The target here is the LprI-like N-terminal domain-containing protein from *Pseudovibrio axinellae*, possibly just one domain of the full protein. The binder is an antibody Fv, and I number VH and VL sequentially along each chain as shown, so these aren't Kabat or IMGT numbers.

Target sequence: MKSFQKLFFCFSLILIHSAISATAQTPTKQEIEVIAKCVENRGGGYPAMACYGEVTEECIGEAYQNSKMVYCAVQEYMIWDQRLNAAYQKIMKVAKPQVKTSLKSAQKSWIKFRDETCSANAMVFEGGTLASLIMADCLSEQTAVRSLQLEQFITEADLFD

Starting Fv, VH then VL: VH: EVQLVESGGGLVQPGGSLRLSCAASGFTSLRYAFHWVRQAPGKGLEWVAYISLRKGDTSYADSVKGRFTISADTSKNTAYLQMNSLRAEDTAVYYCARTFKFNKYNIAPPYWGQGTLVTVSS VL: DIQMTQSPSSLSASVGDRVTITCRASQSIYSFLAWYQQKPGKAPKLLIYSASSLQSGVPSRFSGSRSGTDFTLTISSLQPEDFATYYCQQLLTTPWTFGQGTKVEIK

Modelled complex:
Amino acid sequence: MKSFQKLFFCFSLILIHSAISATAQTPTKQEIEVIAKCVENRGGGYPAMACYGEVTEECIGEAYQNSKMVYCAVQEYMIWDQRLNAAYQKIMKVAKPQVKTSLKSAQKSWIKFRDETCSANAMVFEGGTLASLIMADCLSEQTAVRSLQLEQFITEADLFD
Amino acid sequence: EVQLVESGGGLVQPGGSLRLSCAASGFTSLRYAFHWVRQAPGKGLEWVAYISLRKGDTSYADSVKGRFTISADTSKNTAYLQMNSLRAEDTAVYYCARTFKFNKYNIAPPYWGQGTLVTVSS
Amino acid sequence: DIQMTQSPSSLSASVGDRVTITCRASQSIYSFLAWYQQKPGKAPKLLIYSASSLQSGVPSRFSGSRSGTDFTLTISSLQPEDFATYYCQQLLTTPWTFGQGTKVEIK
Repeated sequence: MKSFQKLFFCFSLILIHSAISATAQTPTKQEIEVIAKCVENRGGGYPAMACYGEVTEECIGEAYQNSKMVYCAVQEYMIWDQRLNAAYQKIMKVAKPQVKTSLKSAQKSWIKFRDETCSANAMVFEGGTLASLIMADCLSEQTAVRSLQLEQFITEADLFD
Repeated sequence: EVQLVESGGGLVQPGGSLRLSCAASGFTSLRYAFHWVRQAPGKGLEWVAYISLRKGDTSYADSVKGRFTISADTSKNTAYLQMNSLRAEDTAVYYCARTFKFNKYNIAPPYWGQGTLVTVSS
Repeated sequence: DIQMTQSPSSLSASVGDRVTITCRASQSIYSFLAWYQQKPGKAPKLLIYSASSLQSGVPSRFSGSRSGTDFTLTISSLQPEDFATYYCQQLLTTPWTFGQGTKVEIK
């Protein structure tokens, strides 16, 4: 998982990095709390998809520069990525072997799907300033969906015994 | 590849109703917004309505408020324009357009359908 | 409502000419302006977004610029396929108003 996440993180951030400062980007505690409170208030699962975009929109505020919008989309993506990884690790600690094997395979397929889907969407704006923004936002949305799915799977997983 | 296909245009009498559909294909995001833009014969472009998919926000041109309703079905990747109480001045080609919306400002739509003709005539 | 005043309403030019079309916004819209090309019987095609950003697949002879509330679309060397009507649109606030259009005719 660590080297898999490092490879994924580097690949995605290389595409986005050209539009953002070279210093490591990390979500703030306040931003993490915005998503956490929103998901809790919505009860997780599909209703919590209303929380996708909340950090991005608040971070952008009144700004109109594309580079700021990309930065803000990356902030939110990182939050959903952290949530996804936490949910995945929780399942991997307690799940039955067959569940672990199936989920590991599903996660590999999902990463390929996400990367290819988001690359395809970004290509609509190839050579333009919006490509990085579409890529960052697509990664954020896809990762939000997946993290909420895995978190819901945990709550259903009285099967862990 | 994103494609938008409008349908539902036709000939209707004043006071009648039509429902336009805009079917989108390709990747769907809650960040998308749909626009309806119309063009009367020999005239310029007029923005009609929009819907933001993430929060469901809608807005309408004053000329259609109370008569037209924009909606979307994200599961079918389709936007709709319900047009009621049609008038002769509503005669136009109706274009569907789709874009991303990241802040309170709008991003210019890179995706347009082919248009569907609505004719309102006795 | 934000009014977009486009000029000229029409023009004729020869292949190879530099063509300039302007839009003036009735108030500040920052860079929230797009330029479209529309050929007869076709949907509008996005050329320029955010006042000066060239859309993917649009020839580099097209460019956009902003000075305050004045926006300019320039075609550096007009080609036969550039015969069309051009529209600007403001995207700051609803209604997302268009300019009245500029018809470009090739001599």

In the starting model, the Fv sits on a mostly helical surface with two characters. One side is acidic: the target's E54, E57, D137 and E141 face VH R31, R54, K55 and S29. The other side is greasy: the target's V124, F125, L130, L133 and I134 meet VH F100, F102, I107, P110 and Y111. VL is more peripheral, with Y30 and F32 against the target's Y64 and Y49 on L130. Every structure and binding outcome below is a computed estimate from predicted interfaces; nothing has been measured.

Each mutant is compared with the template, meaning the best design so far, which at this point is the starting Fv.

Start with VL Y30S, in CDR-L1. In the template, Y30 packs its ring against the target's Y64. The VL Y30S variant shows strongly reduced predicted binding to the target, so the template stays as it is. The model can't place S30 with confidence, which leaves no new contacts to read. The likely reason is that serine is small and has no aromatic ring to set against Y64.

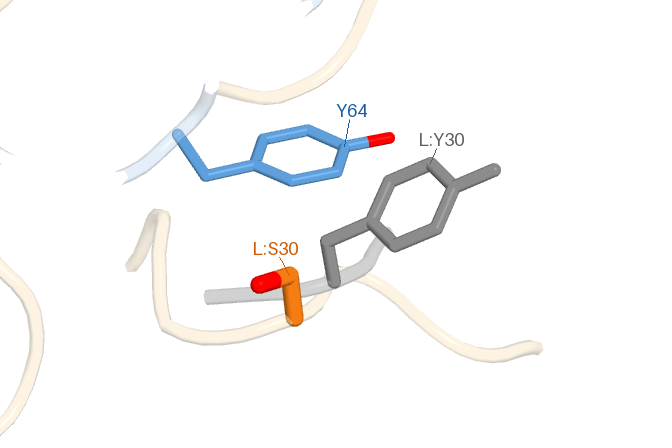
VL Y30S beside the target's Y64, with the old side chain in gray, the new one in orange and target residues in blue. Dashes in these pictures mark polar contacts in a single prediction; a bond that most other predictions lack is treated as absent in the text.

Next is VH I107T, in CDR-H3. I107 packs on the target's L130, a purely nonpolar contact. Effect on affinity, VH I107T: predicted to be strongly detrimental, and the template is kept. Again there is no trustworthy placement for the new side chain. Threonine is close to isoleucine in shape but shorter and more polar, which probably suits a leucine neighbor less well.

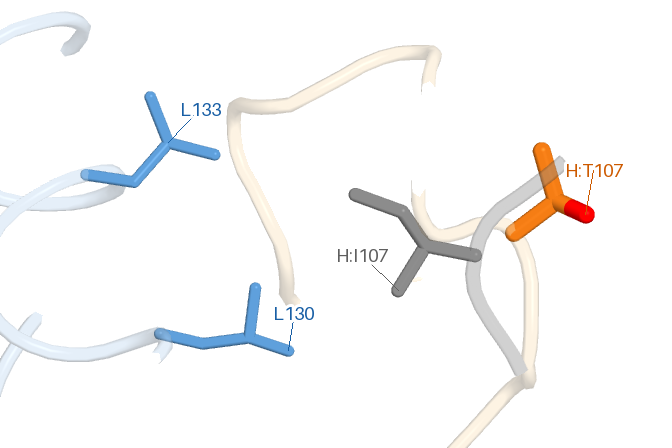
VH I107T near the target's L130 and L133, with the mutant laid onto the earlier design's pose.

VL L91Y is in CDR-L3, where L91 has no lasting contact with the target. In the VL L91Y variant, the interaction with the target is predicted to be strengthened, and the mutation goes into the template. Y91 doesn't settle against the target either. The one gain is elsewhere: the side chain of VH N103 now hydrogen-bonds to the backbone of the target's G61. Nothing in the contacts ties that directly to Y91, so the cause stays open.

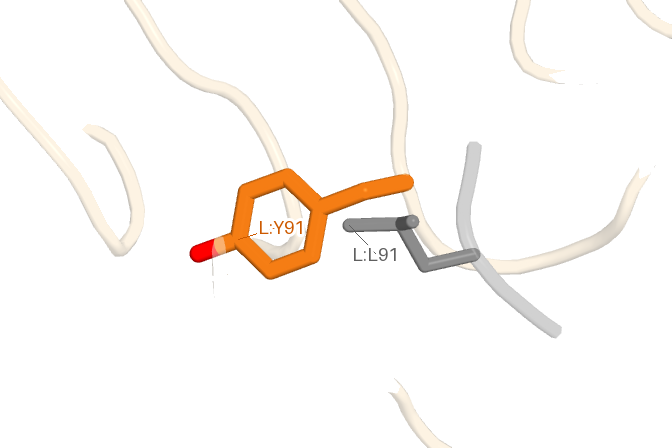
VL L91Y in CDR-L3, where no target residue is close enough to be drawn.

The next mutant carries two mutations, VH F100Y in CDR-H3 and VL Q55L in CDR-L2. F100 packs on the target's I134, while the Q55 side chain hydrogen-bonds to the backbone of V124. The VH F100Y/VL Q55L variant shows improved predicted binding to the target, and both mutations are carried forward. Y100 still packs on I134. L55 gives up the hydrogen bond and packs on V124 and F125 instead, and its neighbor VL S56 gains both packing and a backbone-to-backbone hydrogen bond with V124. VH F102 also picks up I134, while VH Y111 lets go of V124. Leucine's nonpolar side chain plausibly suits V124 and F125, but the two mutations came together, so neither can be credited alone.

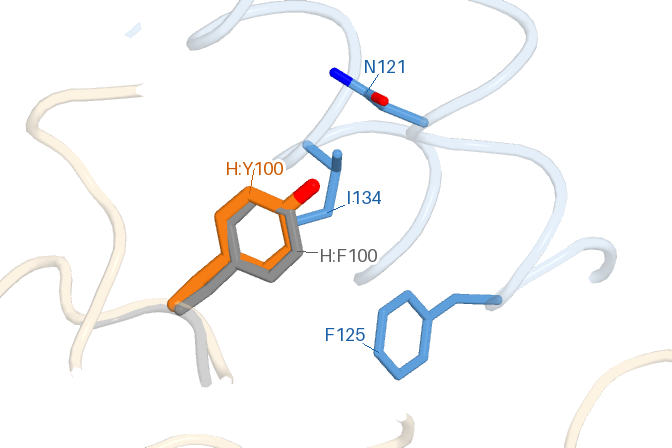
VH F100Y with the target's N121, F125 and I134.

Now another pair, VH P110A in CDR-H3 and VL L55A in CDR-L2. In the template, P110 and L55 both pack on the target's V124 and F125, one from each chain. Effect on affinity, VH P110A/VL L55A: predicted to be strongly detrimental, so neither mutation is kept. Neither alanine gets a reliable position in the model. Both changes trim nonpolar bulk facing the same two residues, which is a reasonable suspect, though this mutant can't say which loss matters more.

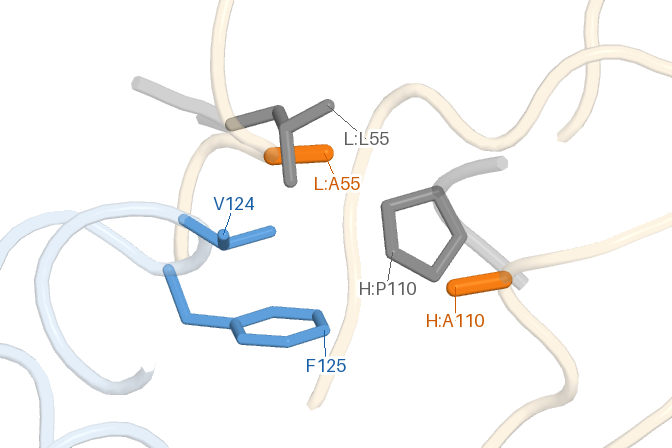
VH P110A and VL L55A with the target's V124 and F125.

VH S29K and VH R31Y go into CDR-H1 together. S29 hydrogen-bonds to the target's E141. R31 does more: it hydrogen-bonds to Y52, packs on Y52 and D137, and forms a salt bridge with D137. In the VH S29K/R31Y variant, the interaction with the target is predicted to be greatly weakened, and the template is unchanged. K29 only grazes E141, Y31 finds no lasting contact, and VH L30 loses its packing on Y52. Tyrosine has no positive charge to pair with D137, which probably hurts, but the separate share of each mutation is unknown.

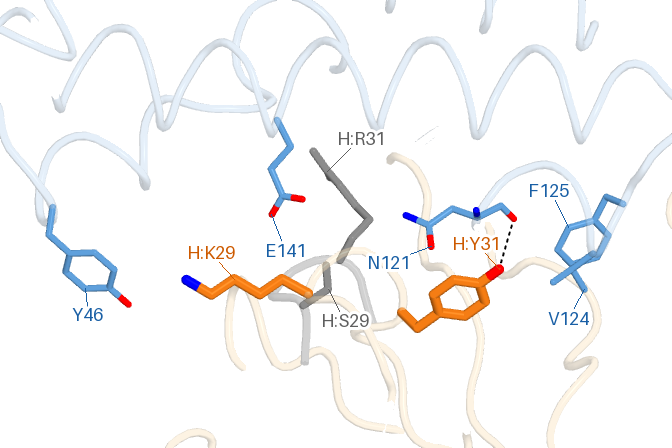
VH S29K and R31Y with the target's Y46, N121, V124, F125 and E141, the old binder laid onto the new pose.

VH K55Y is in CDR-H2. In the current template, K55 makes only light contact with the target's E54 and E57. The VH K55Y variant shows reduced predicted binding to the target, so K55 remains. Oddly, Y55 makes the more definite contacts: it hydrogen-bonds to E57 and packs on it. In exchange, VH R54 loses its packing on Y52. My best guess is that a positive charge beside two acids is worth more than a neutral side chain's extra contact.

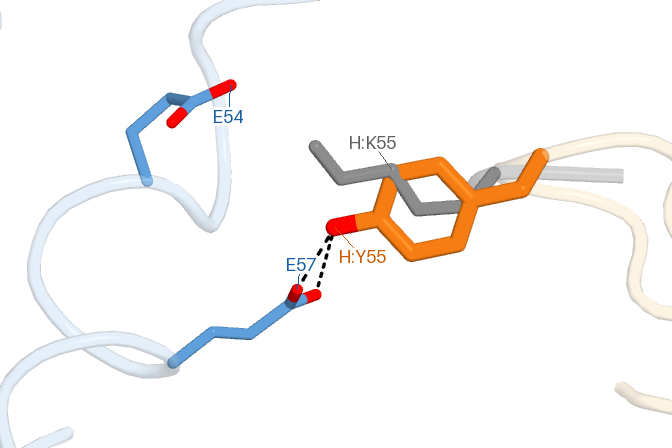
VH K55Y with the target's E54 and E57.

Right next door is VH R54K. R54 is busy: its side chain hydrogen-bonds to the backbone of the target's Y52, packs on Y52 and G53, and forms salt bridges with E54 and E57. Effect on affinity, VH R54K: none expected from the prediction, and the template keeps its arginine. K54 retains the hydrogen bond to the Y52 backbone and the salt bridge with E54, but only packs on E57 and drops its packing on Y52 and G53. VH Y111 also regains V124. Keeping the positive charge is probably what makes the swap tolerable.

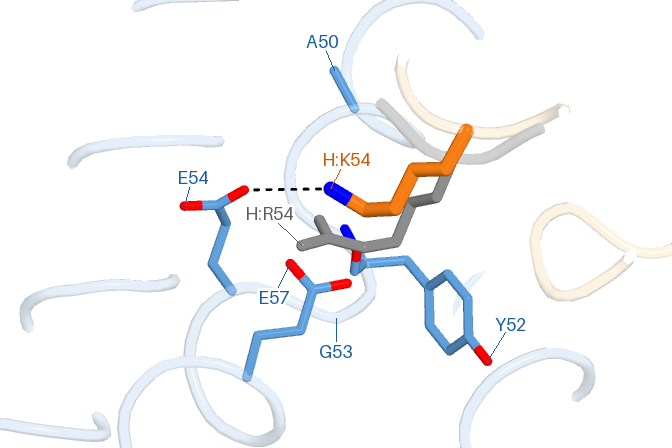
VH R54K with the target's A50, Y52, G53, E54 and E57.

VH N103D is in CDR-H3, where N103 currently packs on the target's I60. In the VH N103D variant, the interaction with the target is predicted to be greatly weakened, and the template stands. D103 has no lasting contact, and the whole pose shifts. VH K101 gains a salt bridge with E141 and F102 packs on T56 and E57, but L30 loses Y52, and R31 loses both its hydrogen bond to Y52 and its packing on D137. Aspartate brings a negative charge to a surface already rich in acids, so repulsion is a fair inference.

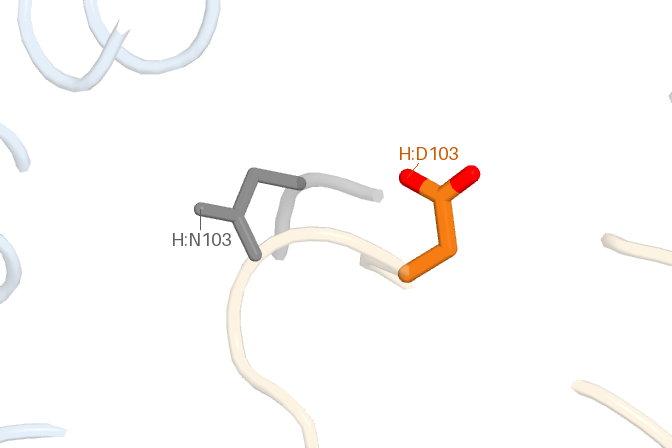
VH N103D with the old binder laid onto the new pose, where no target residue is close enough to be drawn.

VH S29V takes CDR-H1 position 29 by itself. S29 hydrogen-bonds to the target's E141. The VH S29V variant shows strongly reduced predicted binding to the target, so S29 stays. V29 has only slight contact with E141, and VH L30 loses its packing on M49. Valine's side chain can't hydrogen-bond, so it has nothing to offer a charged glutamate in place of what serine gave.

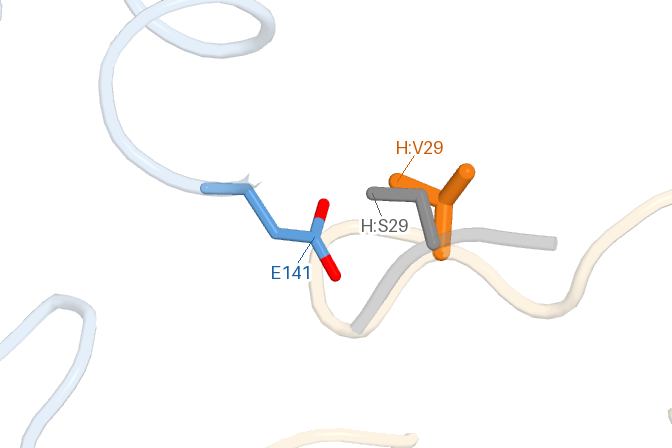
VH S29V with the target's E141.

VH P110V changes the CDR-H3 proline alone. P110 packs on the target's V124 and F125. Effect on affinity, VH P110V: predicted to be detrimental, and P110 is retained. V110 still packs on F125 but no longer on V124. Since valine is nonpolar too, the difference is more likely one of shape than of polarity.

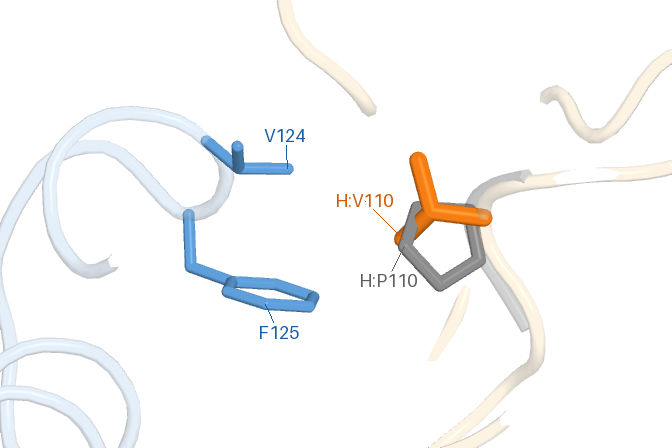
VH P110V with the target's V124 and F125.

VH N103G replaces the asparagine, which packs on the target's I60, with a residue that has no side chain at all. In the VH N103G variant, the interaction with the target is predicted to be strengthened, and G103 joins the template. Its backbone now hydrogen-bonds to E57. This isn't free: VH L30 loses M49, and VH R54 loses its salt bridge with E57. A plausible reading is that removing the side chain gives the loop room to bring its backbone up to E57.

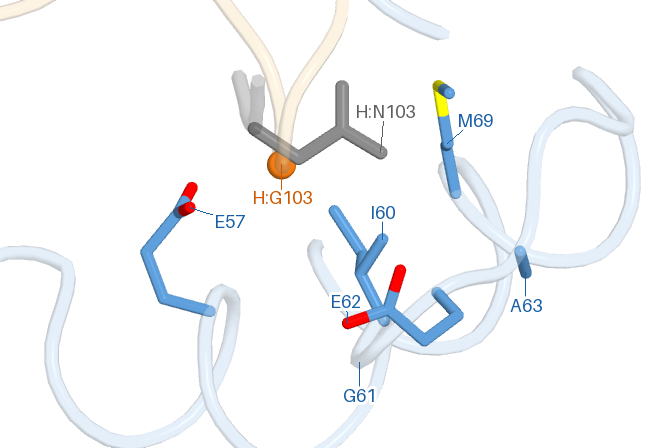
VH N103G with the target's E57, I60, G61, E62, A63 and M69.

VL F32L is in CDR-L1, where F32 packs on the target's Y64. The VL F32L variant shows essentially unchanged predicted binding to the target, so the template keeps F32. L32 has no lasting contact of its own. VH K104 gains packing on E62, while F102 loses I134 and I107 loses F125. On contacts alone you might expect a drop, and they don't explain why none is predicted.

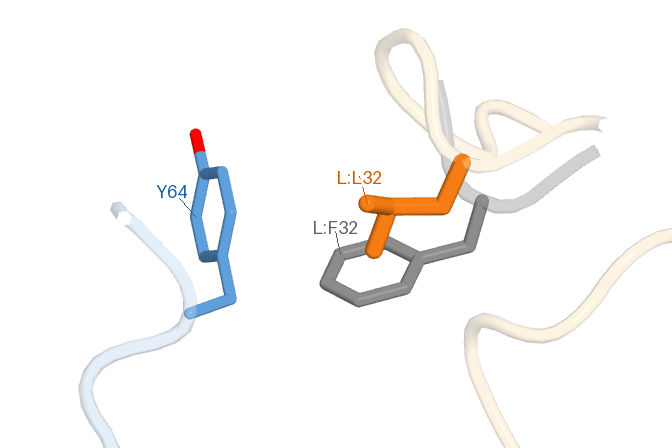
VL F32L with the target's Y64.

VH S29K and VL L55P come as a pair. S29 hydrogen-bonds to the target's E141, and L55 packs on V124 and F125. Effect on affinity, VH S29K/VL L55P: predicted to be strongly detrimental, so both original residues stay. K29 makes only loose contact with N121, C138 and E141, and P55 doesn't hold onto the target. VH I107 gains M69 and L133 but loses F125, F27 loses Q142, and F102 loses I134. Losing leucine's nonpolar contact probably contributes, but the pair can't be split.

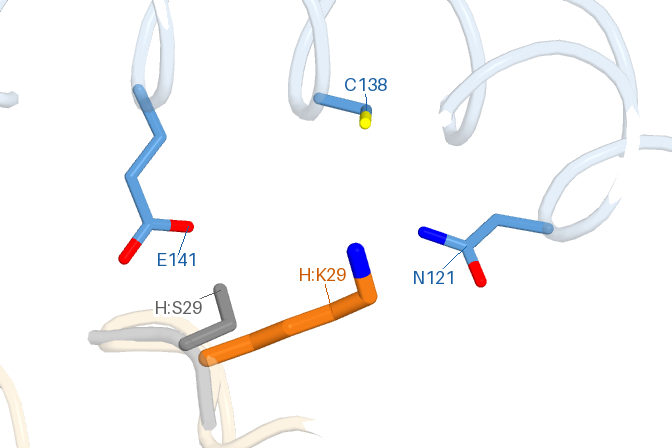
VH S29K, from the mutant that also carries VL L55P, with the target's N121, C138 and E141.

VH G103S puts a small polar side chain where G103 makes its backbone hydrogen bond to the target's E57. In the VH G103S variant, the interaction with the target is predicted to be greatly weakened, and the glycine stays. S103 packs on I60, but the backbone hydrogen bond is gone. VH R54 regains its salt bridge with E57, while R31 loses its own, F27 loses Q142 and Y100 loses F125. Even a small side chain seems to be too much here.

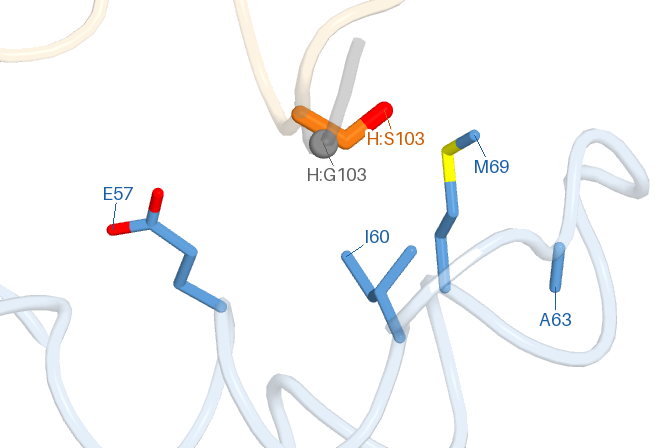
VH G103S with the target's E57, I60, A63 and M69.

VL Y49V is a framework mutation at a residue that packs on the target's F125 and L130. The VL Y49V variant shows reduced predicted binding to the target, and Y49 is kept. V49 still packs on both residues. VH L30 gains M49 and R31 packs on C138 and E141, but F27 loses T117 and Q142, and R31 loses its hydrogen bond to Y52. Valine is smaller and has no aromatic ring, so its packing may be poorer, though the contacts alone don't settle it.

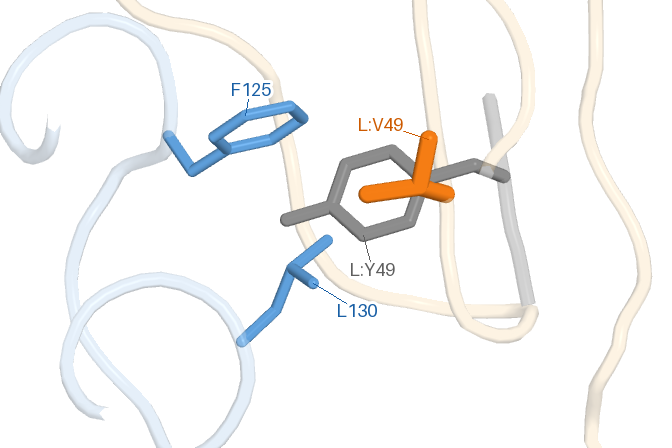
VL Y49V with the target's F125 and L130.

That leaves the template with VH F100Y and N103G plus VL Q55L and L91Y as the overall best. Its predicted binding is far better than the starting Fv's, and its interface is modelled with confidence.

Final Fv, VH then VL: VH: EVQLVESGGGLVQPGGSLRLSCAASGFTSLRYAFHWVRQAPGKGLEWVAYISLRKGDTSYADSVKGRFTISADTSKNTAYLQMNSLRAEDTAVYYCARTYKFGKYNIAPPYWGQGTLVTVSS VL: DIQMTQSPSSLSASVGDRVTITCRASQSIYSFLAWYQQKPGKAPKLLIYSASSLLSGVPSRFSGSRSGTDFTLTISSLQPEDFATYYCQQYLTTPWTFGQGTKVEIK

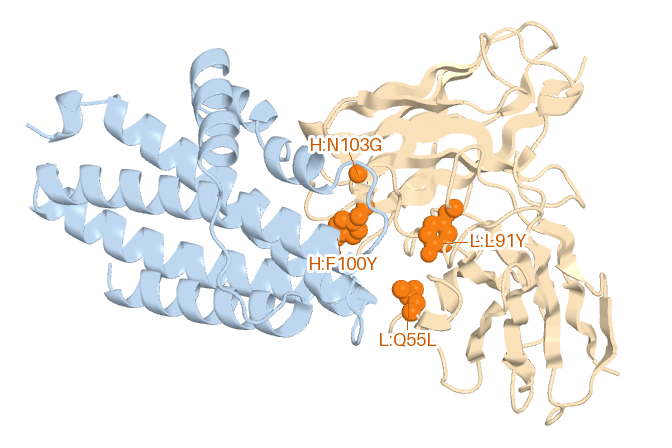
The whole final complex, with the target in pale blue, the binder in pale orange and the side chains that differ from the start as orange spheres.

So what does this target want from a binder? On the acidic side, the predictions favor positive charge from VH. R54 meets E54 and the Y52 backbone, and lysine does about as well there. K55 is preferred to tyrosine. R31 reaches Y52, E57 and D137, and looks worth keeping, although its only replacement was tested alongside S29K. At position 29, keep the small, hydrogen-bonding serine for E141: valine alone is predicted to be much worse, and lysine appears only in two poor pairs.

On the greasy side, around V124, F125, L130 and I134, the predictions favor well-fitted nonpolar and aromatic side chains. Keep VH I107 rather than threonine, VH P110 rather than valine, and VL Y49 rather than valine. VL L55 and VH Y100 arrived together in an improved mutant, so treat them as a good pair rather than two proven gains. Alanine and proline at VL 55 both look poor, but each was tested only with a second mutation.

At VH 103, use glycine: asparagine, aspartate and serine are all predicted to be worse. Against Y64, VL Y30 matters far more than F32, which tolerates leucine. VL Y91 helps in the predictions without touching the target, so keep it, but don't build a theory on it. Above all, avoid adding negative charge at VH 103 or trimming the side chains that fill the greasy patch, and don't assume that a new contact, like the one Y55 makes, means better binding.